# Changing a helical minibinder against XapR

XapR is a DNA-binding transcriptional activator from Escherichia coli. The site examined here is a partly nonpolar helical surface bordered by strand and loop residues, several of them acidic.

Target sequence: MPGSGEWRQNHRTGFTSLRLHESAFLVAMPEEHHLSSFSTVPLEALRDEYFVTMPPVYTDWDFLQRVCQQVGFSPVVIREVNEPQTVLAMVSMGIGITLIADSYAQMNWPGVIFRPLKQRIPADLYCL

Starting binder, 63 residues: SERRRRRRRRRRLRRRLRNFERALKYFERKLEENGDDEEVKALIAYVKAKMAEIREILRELEQ

Folding the sequences together gives this model.
């Protein structure tokens, strides 16, 4: 992926600034999703997508909804499921997309790709 | 060409099928942990139905 080499290296925490100091929400989408053409996804590009989410212990969805509203849309949540693995399984099947803390992206669920957002949304409370 | 487009479509469908198969294994394992999980049962049924649809499309594309 052009422009994403630092991104992939940053997943495992280590010497890079992202791995050492801050975390952010990523877009998790099925491989071959039309938004996969972005290396960095504008948040407003998610306006017509269906979202799968998790309980507040994993993701403060109320906060994420407010951030989306600031760029002019309210995300449509079609399913809430109990844990990150179930969310990624559903994303891999093309049921929807999600916003997920980058620490959970390390699970590397096959059939799911992760992209940073143009608007950085902090996820520090949800780092593992 | 049409042959190239047909080949690309078959590849995408086979990839989707593999993703569904992996998800099915995950959900079946979860059902073994809690045999009364109606949400997981519904997801298993959905996945199996979609896999059957994809297999039928692939069979038709091989003609």
């Amino acid at each position: 992926m052009p422009g994403s080499g630092e991104w992939r290296q940053n997943h495992r925490t280590g010497f890079t600034s992202l791995r050492l100091h801050e975390s952010a929400f990523l877009v998790a989408m099925p491989e071959e999703h039309h938004l996969s053409s972005f290396s960095t996804v504008p948040l407003e590009a998610l306006r017509d997508e269906y979202f799968v989410t998790m309980p507040p212990v994993y993701t403060d969805w109320d906060f994420l909804q407010r951030v989306c509203q600031q760029v002019g849309f309210s995300p449509v949540v079609i399913r809430e499921v109990n844990e990150p693995q179930t969310v990624l399984a559903m994303v891999s099947m093309g049921i929807g997309i999600t916003l997920i803390a980058d620490s959970y992206a390390q699970m590397n669920w096959p059939g799911v790709i992760f992209r940073p957002l143009k608007q950085r949304i902090p996820a520090d409370l949800y780092c593992l | 060409s049409e042959r190239r487009r047909r080949r690309r479509r078959r590849r995408r469908l086979r990839r989707r099928l593999r993703n569904f198969e992996r998800a099915l294994k995950y959900f079946e394992r979860k059902l073994e942990e809690n045999g009364d999980d109606e949400e997981v049962k519904a997801l298993i049924a959905y996945v199996k139905a979609k896999m059957a649809e994809i297999r039928e499309i692939l069979r038709e594309l091989e003609q």

The binder's first helix lies across the target's Gln85, Thr86, Ala89 and Met93 and reaches loops carrying Glu31, Glu32, Glu83, Trp109 and Pro110. Its second helix meets the target's Met90, Met93 and Ile95.

All structures and binding outcomes here are computed, and none comes from measurement. Each variant is built on and compared with the baseline, the best design so far, and its changes are kept only if it becomes the new baseline. Changed residues always belong to the binder.

## Asn19→His/Phe20→Trp

In the first helix, Asn19 grazes the target's Glu31, Ser92, Pro110 and Gly111, while Phe20 rests on target Met93. With both replaced, predicted affinity is lower. No reliable binding arrangement emerges, and either change could be responsible.

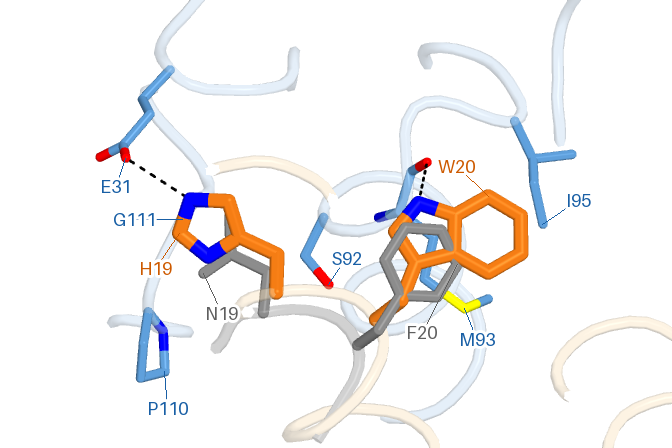
Asn19→His/Phe20→Trp near target Glu31, Met93 and Pro110, with old side chains gray, new ones orange and target residues blue. Dashes in these pictures mark polar contacts in a single prediction; the text goes by what most predictions agree on, which may be fewer bonds.

## Phe20→Trp/Leu43→Ala

Phe20 covers target Met93, and Leu43, in the second helix, lies against target Met90. This variant comes out far behind in the prediction, with its placement uncertain. Tryptophan may crowd one methionine, or alanine may leave the other uncovered.

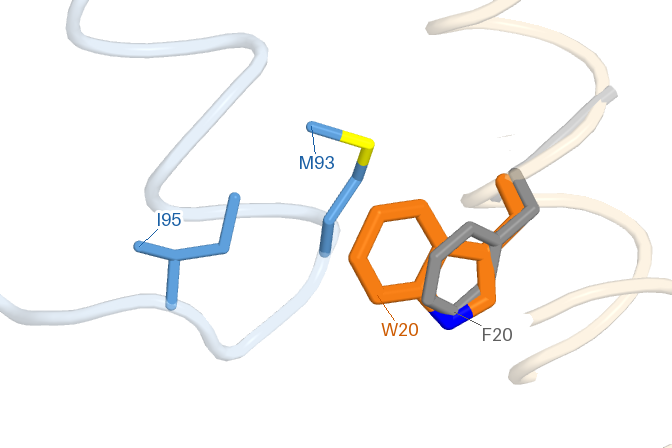
Phe20→Trp beside target Met93 and Ile95, with the variant laid onto the earlier pose.

## Arg22→Val

Arg22, in the first helix, leans on target Pro110. Valine here is predicted to boost binding greatly, and the variant becomes the baseline.

Val22 keeps the proline contact. Binder Asn19 now packs against target Gly111 and binder Tyr46 against target Met93, although binder Arg15 loses its packing on target Glu31. A compact nonpolar group probably suits the proline ring better than a long, charged one, letting neighbouring residues settle closer.

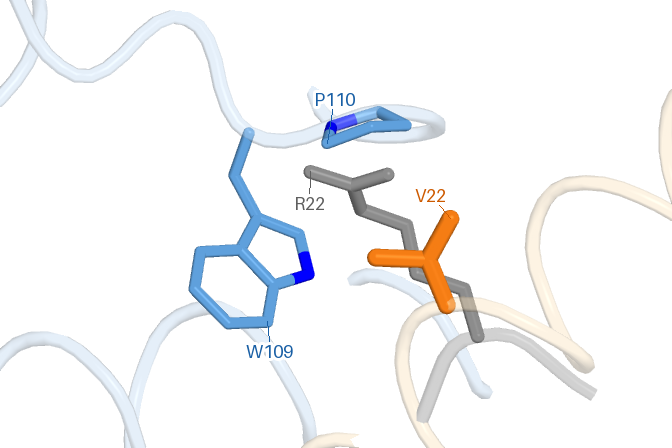
Arg22→Val beside target Trp109 and Pro110.

## Tyr26→His

Tyr26, in the first helix, hydrogen-bonds to target Glu83 and Thr86, including the latter's backbone, and nestles among Gln85, Thr86, Ala89 and Trp109. With histidine, predicted affinity is essentially unchanged, so tyrosine stays.

His26 retains the Thr86 bonds and most of the packing but loses Glu83 and Ala89. Binder Val22, Ala23 and Phe27 gain contacts with target Trp109, Ala89 and Met90, respectively, while Phe27 leaves Thr86. These adjustments may compensate for the smaller ring.

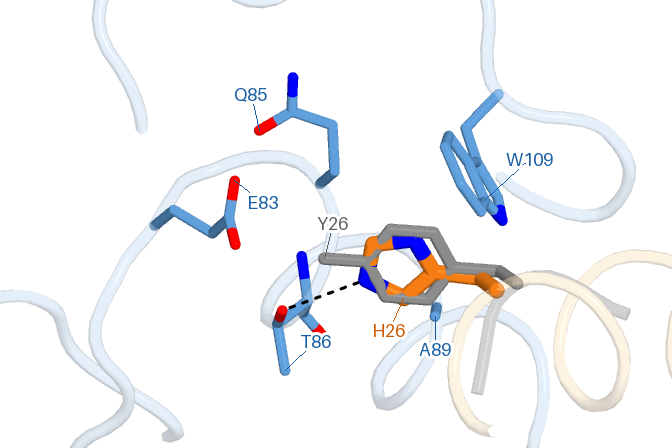
Tyr26→His among target Glu83, Gln85, Thr86, Ala89 and Trp109.

## Tyr26→Met/Tyr46→Phe

Tyr26 bonds to target Glu83 and Thr86, while Tyr46, in the second helix, covers target Met93 and Ile95. The variant is expected to be a much weaker binder and cannot be placed reliably. Methionine lacks the ring and hydrogen-bond donor that tyrosine and histidine share, a plausible cause, though the hydroxyl lost at 46 may also matter.

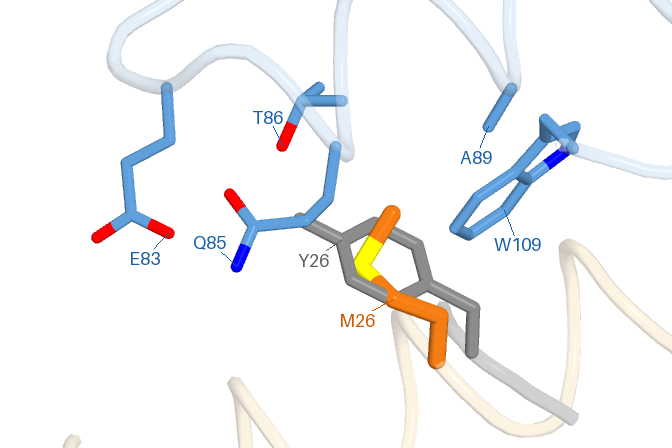
Tyr26→Met near target Glu83, Thr86 and Trp109.

## Asn19→Arg

In the baseline, Asn19 hydrogen-bonds to target Glu31 and sits against Gly111. Arginine in its place underperforms badly in silico.

Arg19 keeps the Gly111 contact and forms a salt bridge with Glu31. However, binder Arg15 loses its own bridge to that glutamate, and binder Tyr46 comes off target Met93. The two arginines appear to compete for one partner, so the new ion pair merely replaces an existing one.

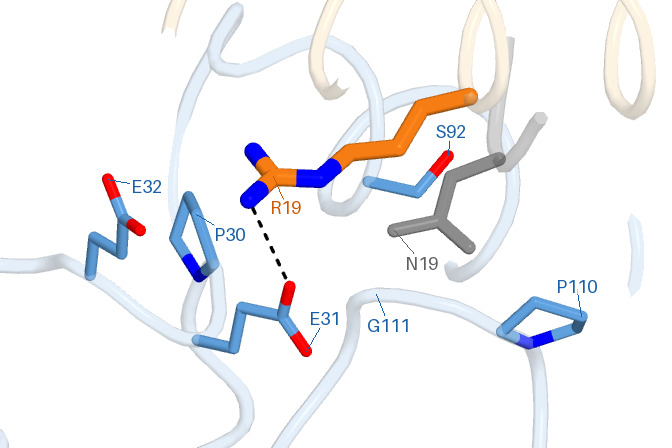
Asn19→Arg near target Glu31, Glu32, Pro110 and Gly111.

## Tyr26→Trp/Glu39→Lys

Tyr26 fits between target Thr86 and Trp109, and Glu39, in the second helix, forms a salt bridge with target Arg79. Together, these changes are predicted to diminish binding sharply. No dependable pose results. Tryptophan may be too bulky, and lysine would bring like charges together.

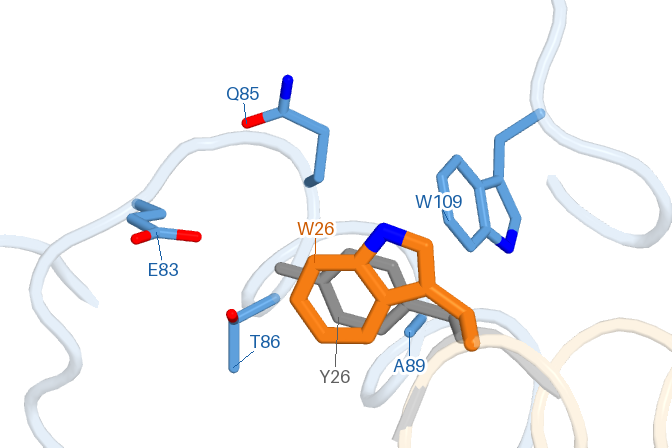
Tyr26→Trp near target Thr86 and Trp109, with the variant laid onto the earlier pose.

## Phe27→Gln/Leu43→Glu

Phe27, in the first helix, spans target Thr86, Ala89 and Met93. Leu43 now only skims target Arg79, Met90, Met93 and Ile95. Predicted affinity is far lower for this pair, and the binder's position is unresolved. Polar groups would likely shed water against this largely nonpolar patch with little in return.

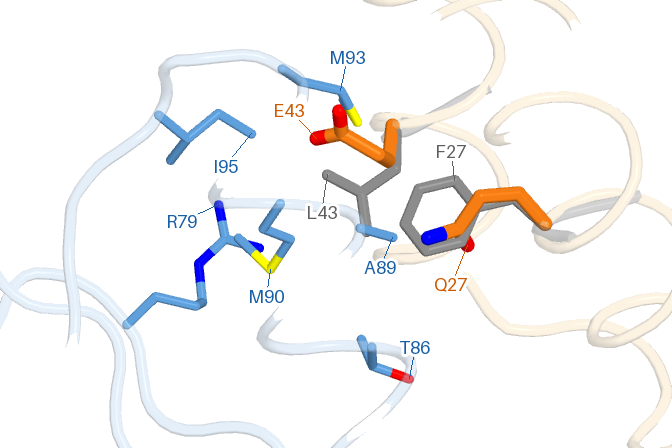
Phe27→Gln/Leu43→Glu near target Ala89, Met90 and Met93, with the variant laid onto the earlier pose.

## Tyr26→Arg/Leu43→Phe

Tyr26 supplies hydrogen bonds and packing around target Thr86, whereas Leu43 lightly brushes the target methionines. In the prediction, the variant comes out well behind, without a trustworthy pose. Flexible arginine may replace the ring poorly, or phenylalanine may not fit at 43.

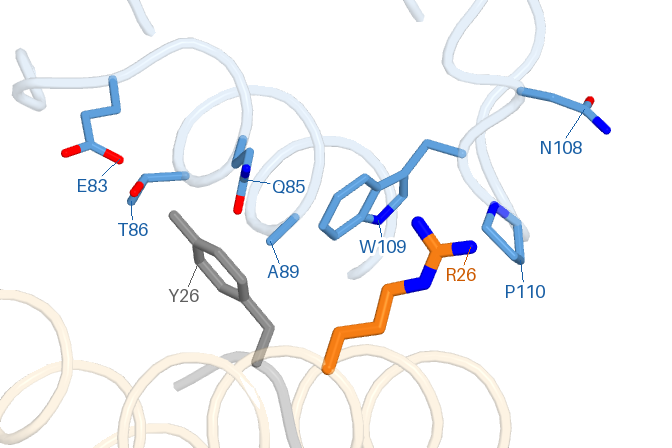
Tyr26→Arg near target Glu83, Thr86 and Trp109.

## Phe27→Arg/Leu43→Asn

Phe27 and, more loosely, Leu43 face the patch around target Met93. The resulting design is expected to be a far weaker binder.

It also docks differently. Arg27 hydrogen-bonds to target His34, Asn43 bonds to the His34 backbone and Ser37, and both lie against target Phe38. The shift suggests that this polar pair no longer suits the original patch.

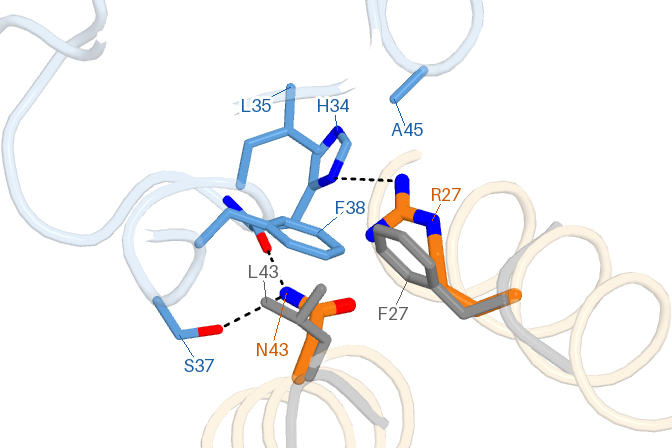
Phe27→Arg/Leu43→Asn near target His34, Ser37 and Phe38, with the old binder laid onto the new pose.

## Glu39→His

Glu39 pairs its charge with target Arg79. Histidine here is predicted to diminish binding.

His39 hardly reaches Arg79. Binder Arg16 gains a salt bridge to target Glu32, but binder Phe27 loses contact with target Thr86. Position 39 seems to give up an ion pair without gaining packing in exchange.

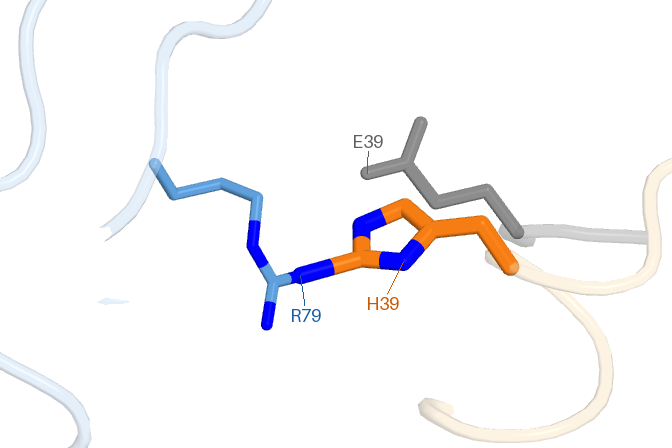
Glu39→His beside target Arg79.

## Ala23→Glu/Phe27→Leu

Ala23 and Phe27, one helical turn apart, both press on target Met93. The variant underperforms by a wide margin in silico and has no well-defined placement. Glutamate may bury a charge where only a methyl group sat, and leucine may cover less of the target helix.

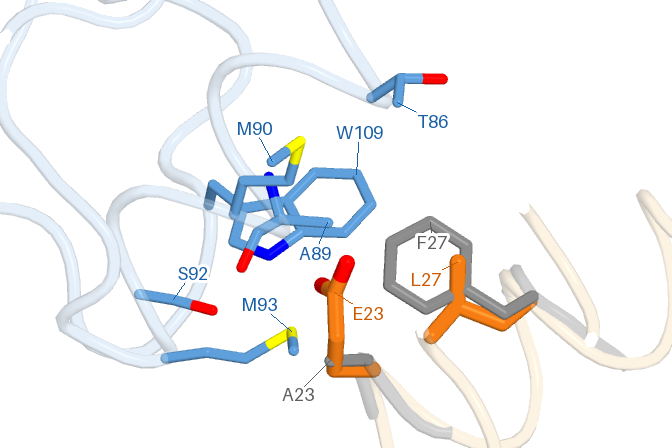
Ala23→Glu/Phe27→Leu near target Ala89 and Met93, with the variant laid onto the earlier pose.

## Tyr26→Thr/Leu43→Asp

Tyr26 reaches target Glu83, Thr86 and Trp109, while Leu43 borders target Met90. With these changes, predicted affinity is much lower and the docking is uncertain. Threonine's hydroxyl may fall short of tyrosine's partners, and aspartate puts a charge beside nonpolar residues.

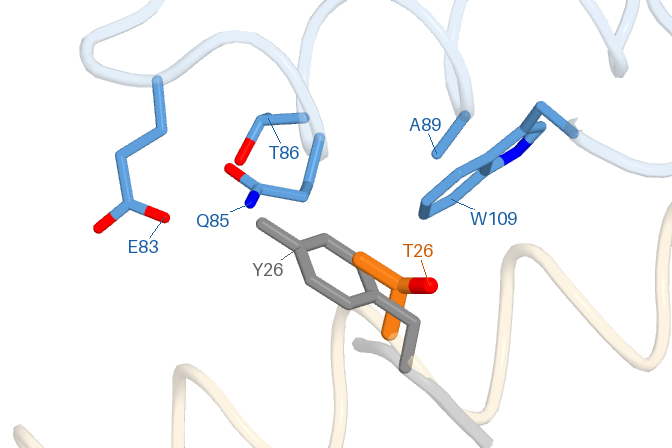
Tyr26→Thr near target Glu83, Thr86 and Trp109.

## Phe20→Trp/Tyr26→Glu

Phe20 lies on target Met93, and Tyr26 bonds to target Glu83 and Thr86. This combination comes out far behind in the prediction. Like the earlier variants containing Trp20, it lacks a credible pose, though repulsion between the new glutamate and target Glu83 could also explain the result.

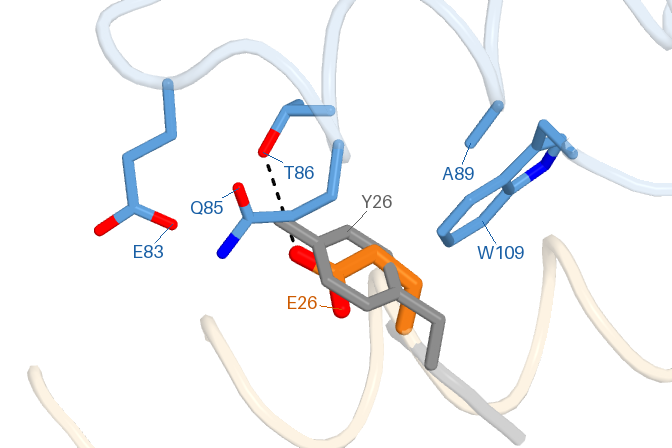
Tyr26→Glu near target Glu83, Thr86 and Trp109.

## Asn19→His/Glu39→Phe

Asn19 contacts target Glu31 and Gly111, and Glu39 bridges to target Arg79. The variant outperforms the baseline in silico, and both changes are carried forward.

His19 preserves both contacts and adds packing on target Pro110. Phe39 trades the salt bridge for packing against target Arg79, Val81 and Met90. Both rings plausibly help by covering more surface, but their shares cannot be separated. His19 also appeared in the first variant, alongside Trp20, which shows how little a paired result says about either change.

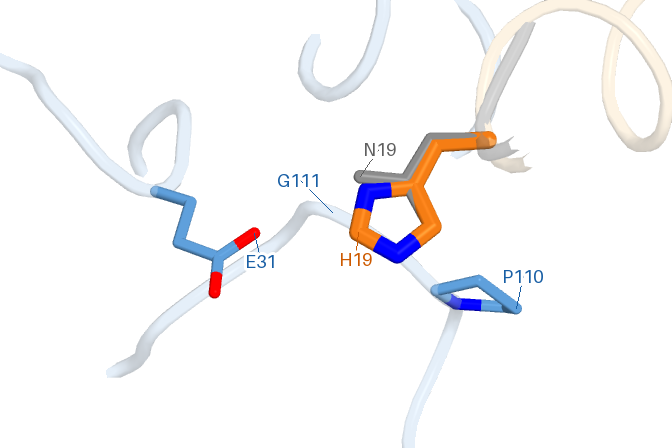
Asn19→His beside target Glu31, Pro110 and Gly111.

## Phe39→Arg/Tyr46→Ile

Phe39 covers target Arg79, Val81 and Met90, while Tyr46 covers target Met93 and Ile95. Replacing both rings is predicted to diminish binding severely.

Arg39 only grazes target Asn82, and Ile46 scarcely meets Met93. The second helix thus loses two areas of packing, the likely cause, and repulsion from target Arg79 may add to the cost.

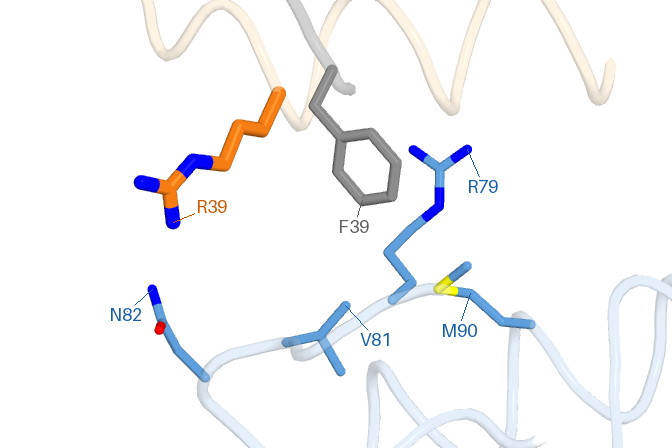
Phe39→Arg near target Arg79, Val81, Asn82 and Met90.

## Gly35→Pro/Val47→Ala

Gly35, in the loop between the helices, has no lasting target contact. Val47, in the second helix, abuts target Met93. This variant is expected to be a stronger binder and becomes the baseline.

Pro35 remains away from the target, and Ala47 makes only slight contact with Met93. Binder Leu43 now packs against that methionine, and binder Arg15 regains its packing on target Glu31. Proline may stiffen the loop, or alanine may let the helix settle closer; neither change is tested alone.

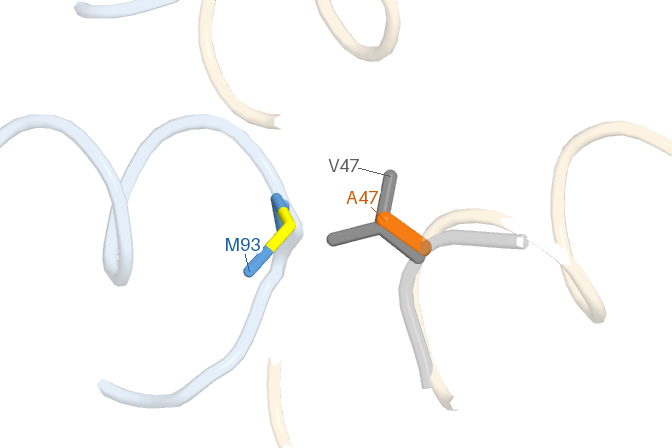
Val47→Ala beside target Met93.

## Glu32→Ala/Lys50→Asn

Neither the binder's own Glu32, in the first helix, nor its Lys50, in the second, touches the target consistently. Predicted affinity stays about level, and the baseline stands. The replacements make no steady contact either, as expected for positions outside the interface.

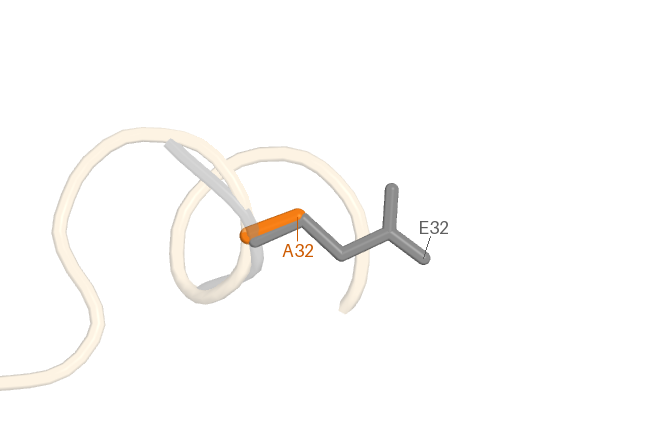
Glu32→Ala in the binder, with no target residue close enough to be drawn.

## What the predictions favor at this site

The best design carries Asn19→His/Arg22→Val/Gly35→Pro/Glu39→Phe/Val47→Ala. Its predicted affinity is far higher than that of the starting binder, and its interface is modelled with confidence.

Final binder: SERRRRRRRRRRLRRRLRHFEVALKYFERKLEENPDDEFVKALIAYAKAKMAEIREILRELEQ

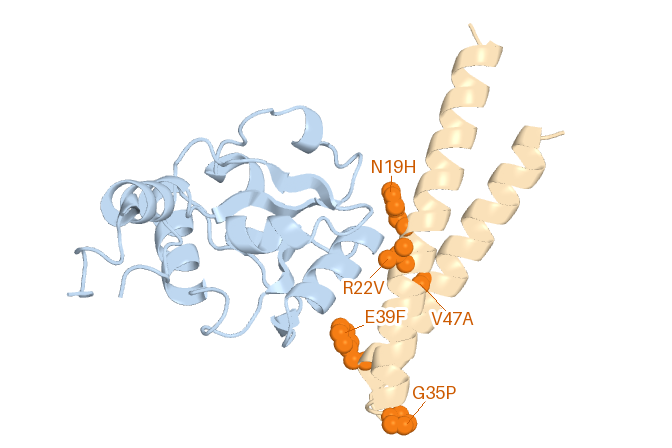
The whole final complex, with the target pale blue, the binder pale orange and side chains that differ from the start as orange spheres.

The predictions favor a nonpolar centre around target Met93, formed by binder Phe20, Ala23, Phe27, Leu43 and Tyr46. Phe39 extends this cover to target Val81 and Met90, and a small residue at 47 is compatible with it. Binder position 22 favors compact, nonpolar valine against target Trp109 and Pro110, the one gain traced to a single change. Position 26 suits a modestly sized ring that can hydrogen-bond to target Thr86, either tyrosine or histidine.

At the rim, binder Arg12, Arg15 and Lys30 provide positive charge for the target's Glu31, Glu32 and Glu83. Position 19 suits a shorter hydrogen-bond donor, histidine or asparagine, facing Glu31.

The predictions argue against arginine at 19 or 22 and histidine at 39. On the weaker evidence of paired changes, they also discourage tryptophan at 20 or 26, nonaromatic residues at 26 or 46, positive charge at 39, and polar or charged side chains at 23, 27 and 43.